Q: The target is a bacterial DUF4911 domain-containing protein.

Target sequence: MKPEAPGVPVEAGAPFTVESVGSDQLVRLHFFVPRAAVSTTRFILEGYDHLGVQTSEPGSSHVTWTVPAALRPDAEALLADLLTRLR

Starting antibody Fv, numbered sequentially along each chain: VH: QVQLQQSGAEVKKPGESLKISCEASGYTFTEDAIGWVRQMPGKGLEWMGIIFPNVDYTRYSPPFQGQVTITADRSITTAYLEWSSLKASDTAMYYCARAHDGDGLSGFDPWGQGTLVTVSS VL: DIQMTQSPDSLAVSLGERATINCESSQTLYSARYKRNSLAWYQQKPGQPPKLLISWASTLASGVPDRFSGSGSGTSFTLTISSLQAEDVAVYYCQQGKAFPFTFGQGTRLEIK

Modelled complex:
Amino acid sequence: MKPEAPGVPVEAGAPFTVESVGSDQLVRLHFFVPRAAVSTTRFILEGYDHLGVQTSEPGSSHVTWTVPAALRPDAEALLADLLTRLR
Amino acid sequence: QVQLQQSGAEVKKPGESLKISCEASGYTFTEDAIGWVRQMPGKGLEWMGIIFPNVDYTRYSPPFQGQVTITADRSITTAYLEWSSLKASDTAMYYCARAHDGDGLSGFDPWGQGTLVTVSS
Amino acid sequence: DIQMTQSPDSLAVSLGERATINCESSQTLYSARYKRNSLAWYQQKPGQPPKLLISWASTLASGVPDRFSGSGSGTSFTLTISSLQAEDVAVYYCQQGKAFPFTFGQGTRLEIK
């Protein structure tokens, strides 16, 4: 699996893109949400203690989740669910 | 001023359904979360679950998963707690409360006034 | 789930004296992101909803008298009332906000001796 450039979909219609980090020990999930939802996605992610860390540039609707590779399936399931609810 | 106004007390029989409400005002409803808390007569506080209205996402405490449904209606800034089939053991005071900020849980503030639910034959 | 245990279950303190309530968590409540402990204290008087007193282990909520203070870190936390007033008779609860489910302690009943 090759890392994808931040913000570039892996394939057409993908809700987020994946980037491998730290020799495949971490992955970054890149996605977009309405600006009003940025704090919500952070709150939810933090409630799953140890799942991952959310970062974003101030004022940006581009959001990144950095998660351990071992927890990628759990993080992707949560993110896919949240992005479906935001539509 | 931020307020949570709950629906009035209910007296029900076992097996009946019930949906109680928590109407929010004085803040942007979709920016914060609403939690539900049970307090059985003479007992302490039990966190039941939380809803994030802007994503319609819920998390339940394990004893309440599958036992109640938490929903929200953004158009009327209201959260709901619903039972499909009440039990006598559901007799309790139920509070809604707002999660204080969205960057991490710093506590619930404010709380609704409570809705007393009495379930008896 | 993070278990929250308060001690004592009840206490009686003379007016004007110091009251101390302890809360222990089964896991650390320290958040590296916020560099603070995700622990809240609430006061509940008879017939009333709970009221937030302390957030982030030590931050006083708006409108709460400064005789209330919170301290502690990691797994051990303390609520202190420096000079007990009659209106402080209540049940006090701690709550962790570190991880779902956001569990409460069992409560501590405070009375005037």
């Amino acid at each position: 699996m090759k890392p994808e450039a931040p913000g570039v979909p892996v394939e057409a219609g993908a809700p987020f893109t994946v980037e491998s980090v730290g020799s495949d020990q971490l992955v970054r999930l890149h996605f977009f949400v309405p600006r009003a939802a940025v704090s919500t996605t952070r709150f939810i992610l933090e409630g799953y203690d140890h799942l991952g860390v959310q970062t974003s540039e101030p004022g940006s609707s581009h959001v990144t989740w950095t998660v351990p590779a071992a927890l990628r399936p759990d993080a992707e399931a949560l993110l896919a669910d949240l992005l479906t609810r935001l539509r | 001023q931020v307020q949570l106004q709950q629906s009035g007390a209910e007296v029900k029989k076992p097996g009946e359904s019930l949906k109680i409400s928590c109407e929010a005002s004085g803040y942007t409803f979709t920016e914060d979360a609403i939690g539900w808390v049970r307090q059985m007569p003479g007992k302490g506080l039990e966190w039941m679950g939380i809803i994030f209205p802007n994503v319609d996402y819920t998390r339940y405490s394990p004893p309440f998963q599958g036992q109640v449904t938490i929903t929200a209606d953004r158009s009327i800034t209201t959260a709901y707690l619903e039972w499909s089939s009440l039990k006598a053991s559901d007799t309790a005071m139920y509070y809604c409360a707002r999660a204080h900020d969205g960057d991490g849980l710093s506590g619930f503030d404010p709380w609704g006034q409570g809705t007393l639910v009495t379930v008896s034959s | 789930d993070i278990q929250m245990t308060q001690s004592p279950d009840s206490l009686a303190v003379s007016l004007g004296e110091r009251a101390t309530i302890n809360c222990e968590s089964s896991q650390t409540l320290y958040s590296a992101r916020y560099k603070r402990n995700s622990l809240a204290w609430y006061q509940q008087k008879p017939g009333q909803p709970p009221k937030l007193l302390i957030s982030w282990a030590s931050t006083l909520a708006s409108g709460v008298p400064d005789r209330f203070s919170g301290s502690g870190s990691g797994t051990s936390f303390t609520l202190t009332i420096s000079s007990l007033q009659a209106e402080d008779v209540a049940v006090y609860y701690c709550q962790q906000g570190k991880a779902f489910p956001f569990t409460f302690g069992q409560g501590t009943r405070l009375e005037i001796k």

A: Every structure and binding outcome here comes from computation, not measurement.

Q: Heavy-chain N54 hydrogen-bonds to target T40 and rests against it. Could N54L weaken the interaction?

A: Unlikely; it should strengthen it greatly. Leucine meets target A37 and L86, while heavy-chain V55 gains contact and a backbone hydrogen bond with target R85. This patch probably prefers a nonpolar residue to an amide. The variant becomes the parent sequence.

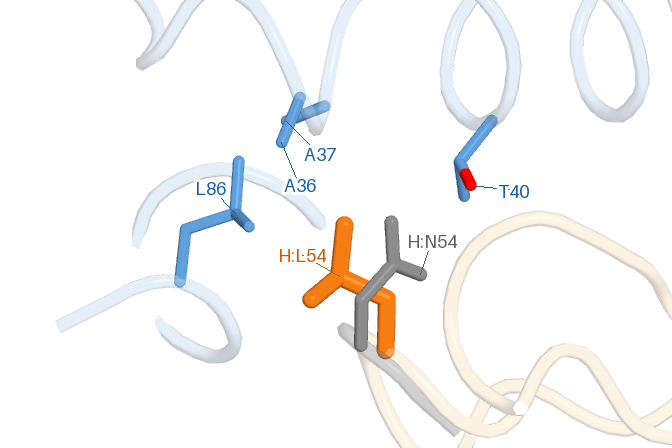
Heavy-chain N54L near target A37, T40 and L86, with the old side chain gray, the new one orange and target residues blue. Only one of the repeated predictions is pictured each time, with dashes for its possible hydrogen bonds; only those that persist from model to model count as bonds in the text.

Q: Heavy-chain V55 touches target R85 and L86, and heavy-chain D101 grazes target F43. Do V55L and D101A render the binder less effective?

A: No, it is predicted to be more effective. Leucine additionally reaches target T40 and L82, and alanine settles against target F43. Fuller hydrophobic packing or removing a charge beside the ring could be responsible. Both replacements carry forward.

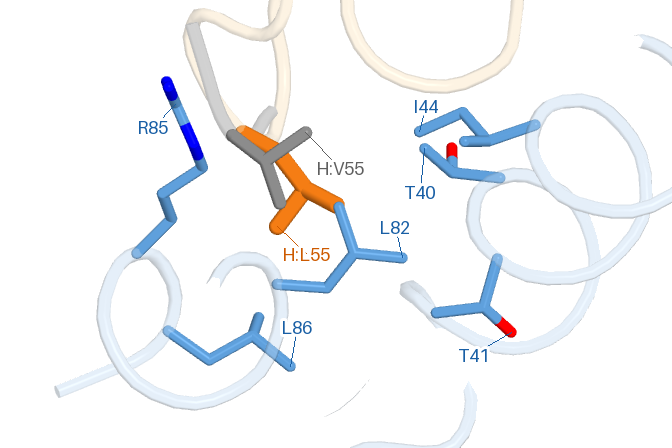
Heavy-chain V55L beside target T40, L82, R85 and L86.

Q: Heavy-chain L54 now lies against target A37. What does L54A do to binding?

A: Nothing notable; predicted binding holds steady. Alanine touches target T40, and heavy-chain E31 gains a backbone hydrogen bond to target S39. Leucine's bulk seems dispensable, though the parent sequence keeps it.

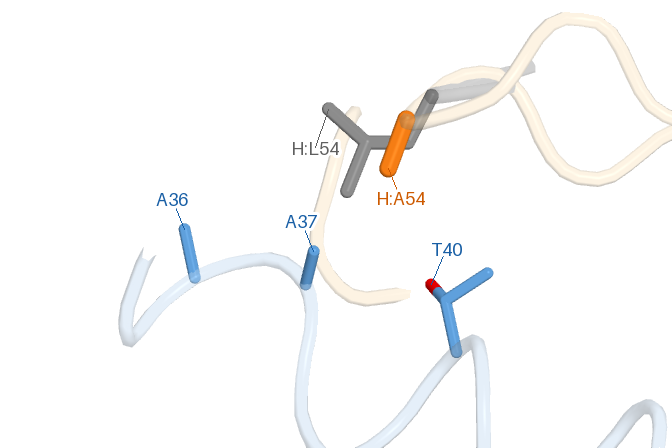
Heavy-chain L54A beside target A36, A37 and T40.

Q: Heavy-chain Y57 contacts target I44, Y48, L78, L82 and R85, hydrogen-bonding to Y48. Heavy-chain A101 touches target F43. Do Y57E and A101V improve on the parent sequence?

A: No, predicted binding declines sharply. Valine adds target S39 and T40. Glutamate forms a salt bridge with target R85, but loses Y48 and L78 and approaches the like-charged D81. Heavy-chain L55 also loses target L82 and R85. Charge in a largely hydrophobic pocket is a plausible cause, though valine may contribute. Neither stays.

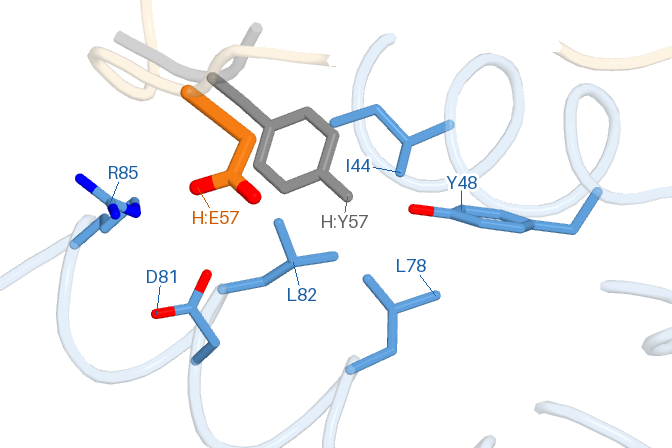
Heavy-chain Y57E among target I44, Y48, L78, D81, L82 and R85.

Q: Heavy-chain L54 touches target A37, while heavy-chain L55 covers target T40, L82, R85 and L86. Could L54I with L55S weaken the interaction?

A: Yes, it likely weakens it severely, and both are dropped. No reliable binding arrangement emerges. Small, polar serine may leave leucine's patch uncovered, but isoleucine's effect cannot be separated.

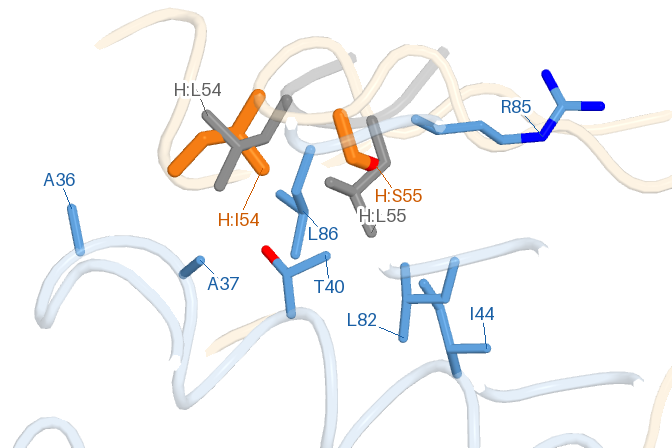
Heavy-chain L54I and L55S near target A37, T40, L82 and L86.

Q: Heavy-chain Y57 occupies its pocket. Light-chain F100 lies against target G47 and Y48, with a backbone-to-backbone hydrogen bond to G47. Do Y57R and F100S render the binder less effective?

A: Yes, far less effective in the prediction, so neither is kept. The placement is too uncertain to read contacts. Two aromatic rings vanish, and arginine might repel target R85.

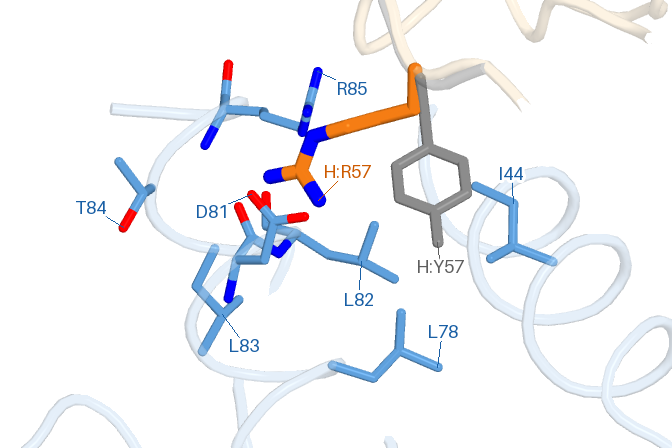
Heavy-chain Y57R, overlaid on the parent sequence's pose, near target I44, L82 and R85.

Q: Heavy-chain R59 touches and hydrogen-bonds to target Y48. What does R59L do alongside heavy-chain L54I and L55H and light-chain F100T, at the sites just described?

A: The set is predicted to weaken binding greatly and is discarded. Without a dependable model of the complex, no single replacement can be blamed.

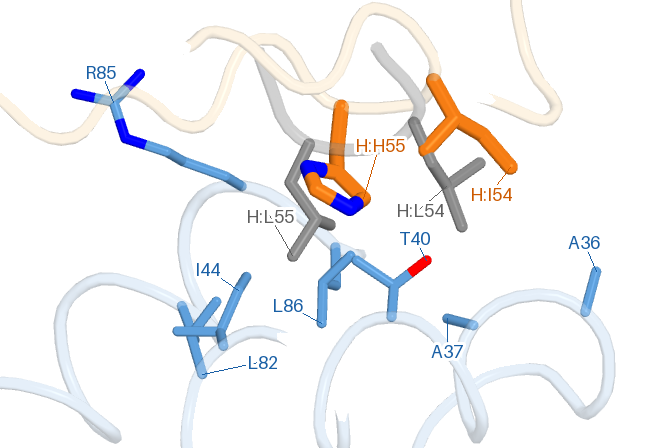
Heavy-chain L54I and L55H near target A37, T40, L82 and L86.

Q: Heavy-chain G104 skims target E46, and light-chain Y34 hydrogen-bonds to target R42 and E46. Do heavy-chain R59V and G104N with light-chain Y34R and F100Q improve on the parent sequence?

A: No, predicted binding is on a par, and the parent sequence stands. Valine scarcely reaches target Y48, but asparagine meets target F43, arginine forms a salt bridge with target E46, and glutamine preserves the backbone bond to target G47. These may offset the losses, which include heavy-chain A101's contact with target F43.

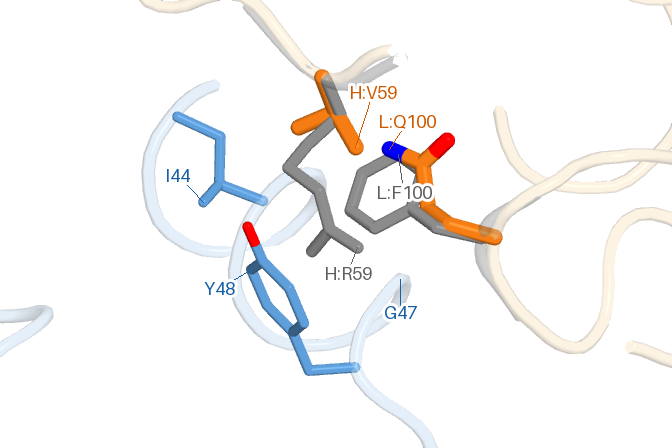
Light-chain F100Q and heavy-chain R59V near target I44, G47 and Y48.

Q: Heavy-chain E31 brushes target S39 and heavy-chain Y57 sits in its pocket, while heavy-chain L105 and light-chain A32 lack steady contacts. Could heavy-chain E31D, Y57F and L105P with light-chain A32I weaken the interaction?

A: Unlikely; they should strengthen it. Phenylalanine keeps tyrosine's packing without the hydrogen bond. Proline meets target F43 and E46, isoleucine reaches target V53, and aspartate only grazes target A36. Light-chain S31 gains a hydrogen bond to target E46 as light-chain R33 loses its salt bridge there. Broader nonpolar contact may explain the gain, though no replacement earns individual credit. All four join the parent sequence.

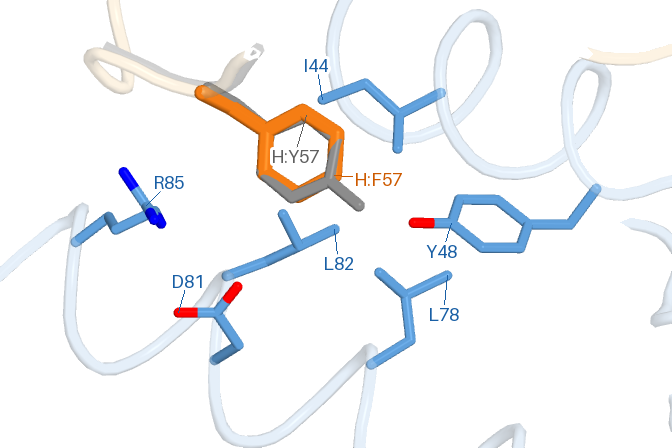
Heavy-chain Y57F among target I44, Y48, L78, L82 and R85.

Q: Light-chain F100 now touches target I44, G47 and Y48, and light-chain F102 touches target F43. Do F100I and F102L render the binder less effective?

A: Yes, it is predicted to be much less effective. Both new residues contact only target Y48, and the backbone bond to target G47 disappears. Since glutamine was tolerated at light-chain 100 in another combination, losing that bond or the F102 ring may matter more than losing the F100 ring. Both phenylalanines remain.

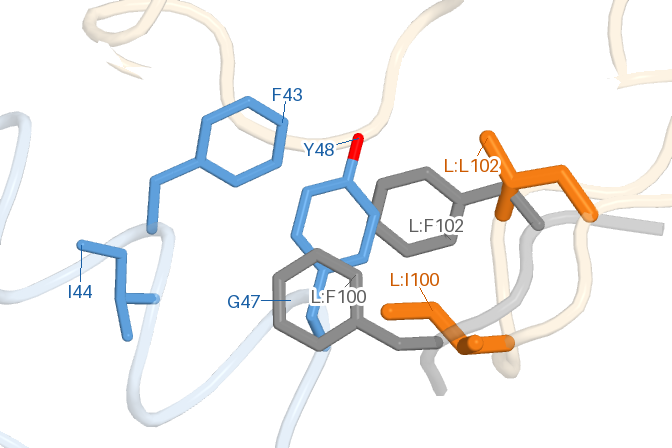
Light-chain F100I and F102L near target F43, I44, G47 and Y48.

Q: Light-chain Q27 makes only glancing contact with target D49. What does Q27P do?

A: Binding is expected to hold steady. Proline has no consistent target contact, suggesting a peripheral position. It is not adopted.

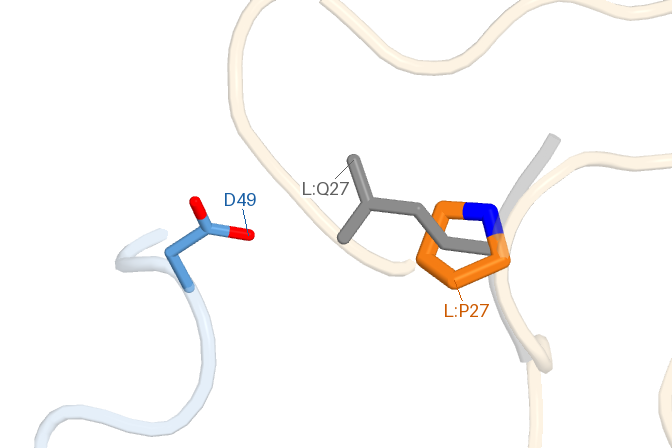
Light-chain Q27P near target D49.

Q: Heavy-chain L55 touches target T40, R85 and L86, and heavy-chain G104 grazes target F43. Light-chain S31 hydrogen-bonds to target E46; light-chain R33 contacts target R42 and V53 and hydrogen-bonds to the Q54 backbone. Do L55Y, G104S, S31E and R33L improve on the parent sequence?

A: No, predicted binding falls steeply, with no trustworthy placement, and all are rejected. Tyrosine might crowd its site, glutamate might repel target E46, and leucine cannot reproduce arginine's hydrogen bond.

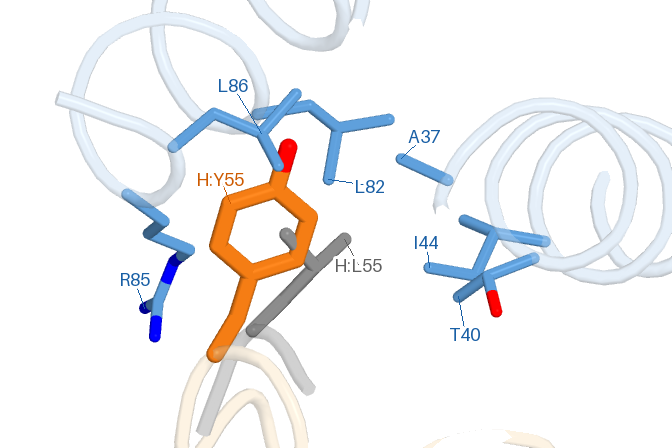
Heavy-chain L55Y, overlaid on the parent sequence's pose, near target T40, R85 and L86.

Q: Could heavy-chain L55G alone, at that same T40, R85 and L86 patch on the target, weaken the interaction?

A: Yes, it likely weakens it greatly. The backbone bond to target R85 survives, but the side-chain packing disappears, and heavy-chain L54 reaching target L86 does not compensate. This points to the leucine side chain itself, although glycine may also loosen the loop. Leucine stays.

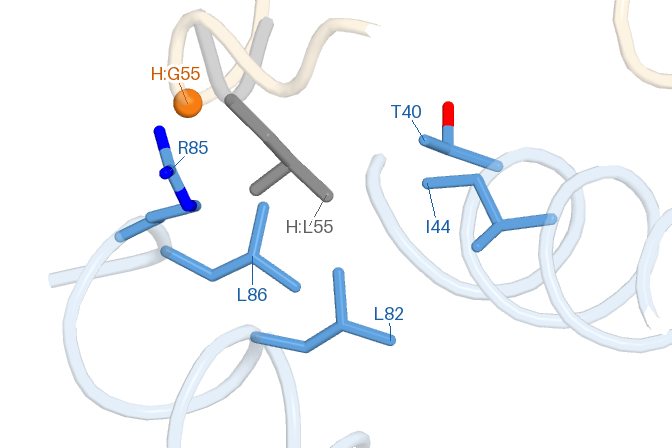
Heavy-chain L55G near target T40, R85 and L86.

Q: Light-chain R33 holds the target's Q54 backbone while sitting near its like-charged R42, and light-chain G97 skims target E46. Do R33M and G97D render the binder less effective?

A: Yes, far less so by prediction, and neither is retained. The complex cannot be modelled with confidence. Methionine would forfeit the hydrogen bond, and aspartate could repel target E46.

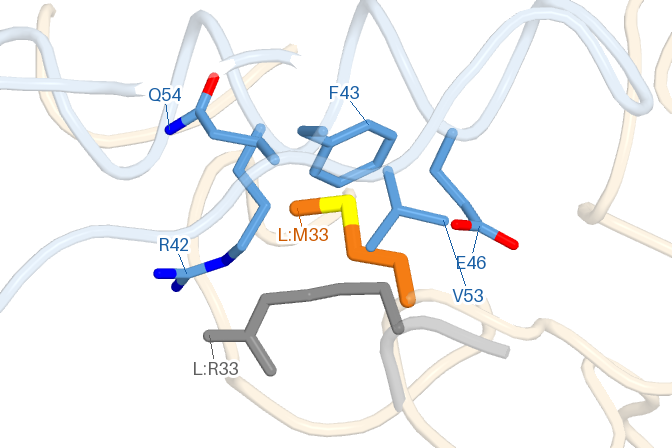
Light-chain R33M, overlaid on the parent sequence's pose, near target R42, V53 and Q54.

Q: Light-chain S31 hydrogen-bonds to target E46. What does S31W do?

A: It weakens predicted binding, so serine stays. Tryptophan leans on target E46 without that bond. Light-chain Y34 switches its hydrogen bond from target R42 to E46, light-chain I32 loses target V53, and heavy-chain P105 loses target E46. The bulky ring probably displaces its neighbors.

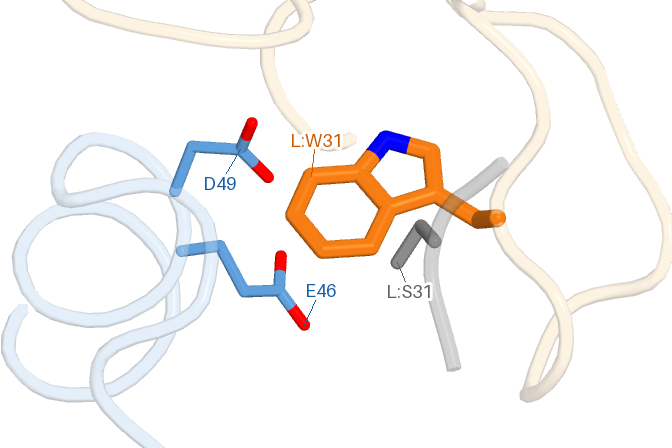
Light-chain S31W near target E46 and D49.

Q: Which design is best overall?

A: The one with heavy-chain E31D, N54L, V55L, Y57F, D101A and L105P plus light-chain A32I, predicted to bind far better than the start.

Final sequence: VH: QVQLQQSGAEVKKPGESLKISCEASGYTFTDDAIGWVRQMPGKGLEWMGIIFPLLDFTRYSPPFQGQVTITADRSITTAYLEWSSLKASDTAMYYCARAHAGDGPSGFDPWGQGTLVTVSS VL: DIQMTQSPDSLAVSLGERATINCESSQTLYSIRYKRNSLAWYQQKPGQPPKLLISWASTLASGVPDRFSGSGSGTSFTLTISSLQAEDVAVYYCQQGKAFPFTFGQGTRLEIK

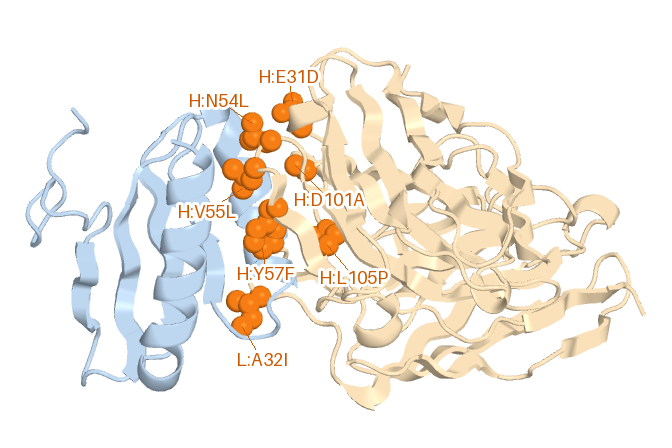
The final complex, with the target pale blue, the binder pale orange and side chains differing from the start as orange spheres.

Q: What does this target want from a binder?

A: The predictions favor nonpolar coverage of its helices. On the heavy chain, that means leucine or alanine at 54, leucine at 55 against target T40, R85 and L86, and an aromatic ring at 57 among target I44, Y48, L78 and L82. Heavy-chain F52 and P105 and light-chain F102 surround target F43, though none is tested alone.

On the light chain, they favor small, polar S31 facing target E46 and a residue at 100 that preserves the backbone bond to target G47. The best design also has light-chain I32 on target V53, R33 bonded to the target's Q54 backbone, and K98 paired with target D49.

The clearest things to avoid are glycine at heavy-chain 55 and tryptophan at light-chain 31. Charge at heavy-chain 57, new acids near target E46 and replacing light-chain R33 also look unfavorable, though that evidence comes only from combined replacements.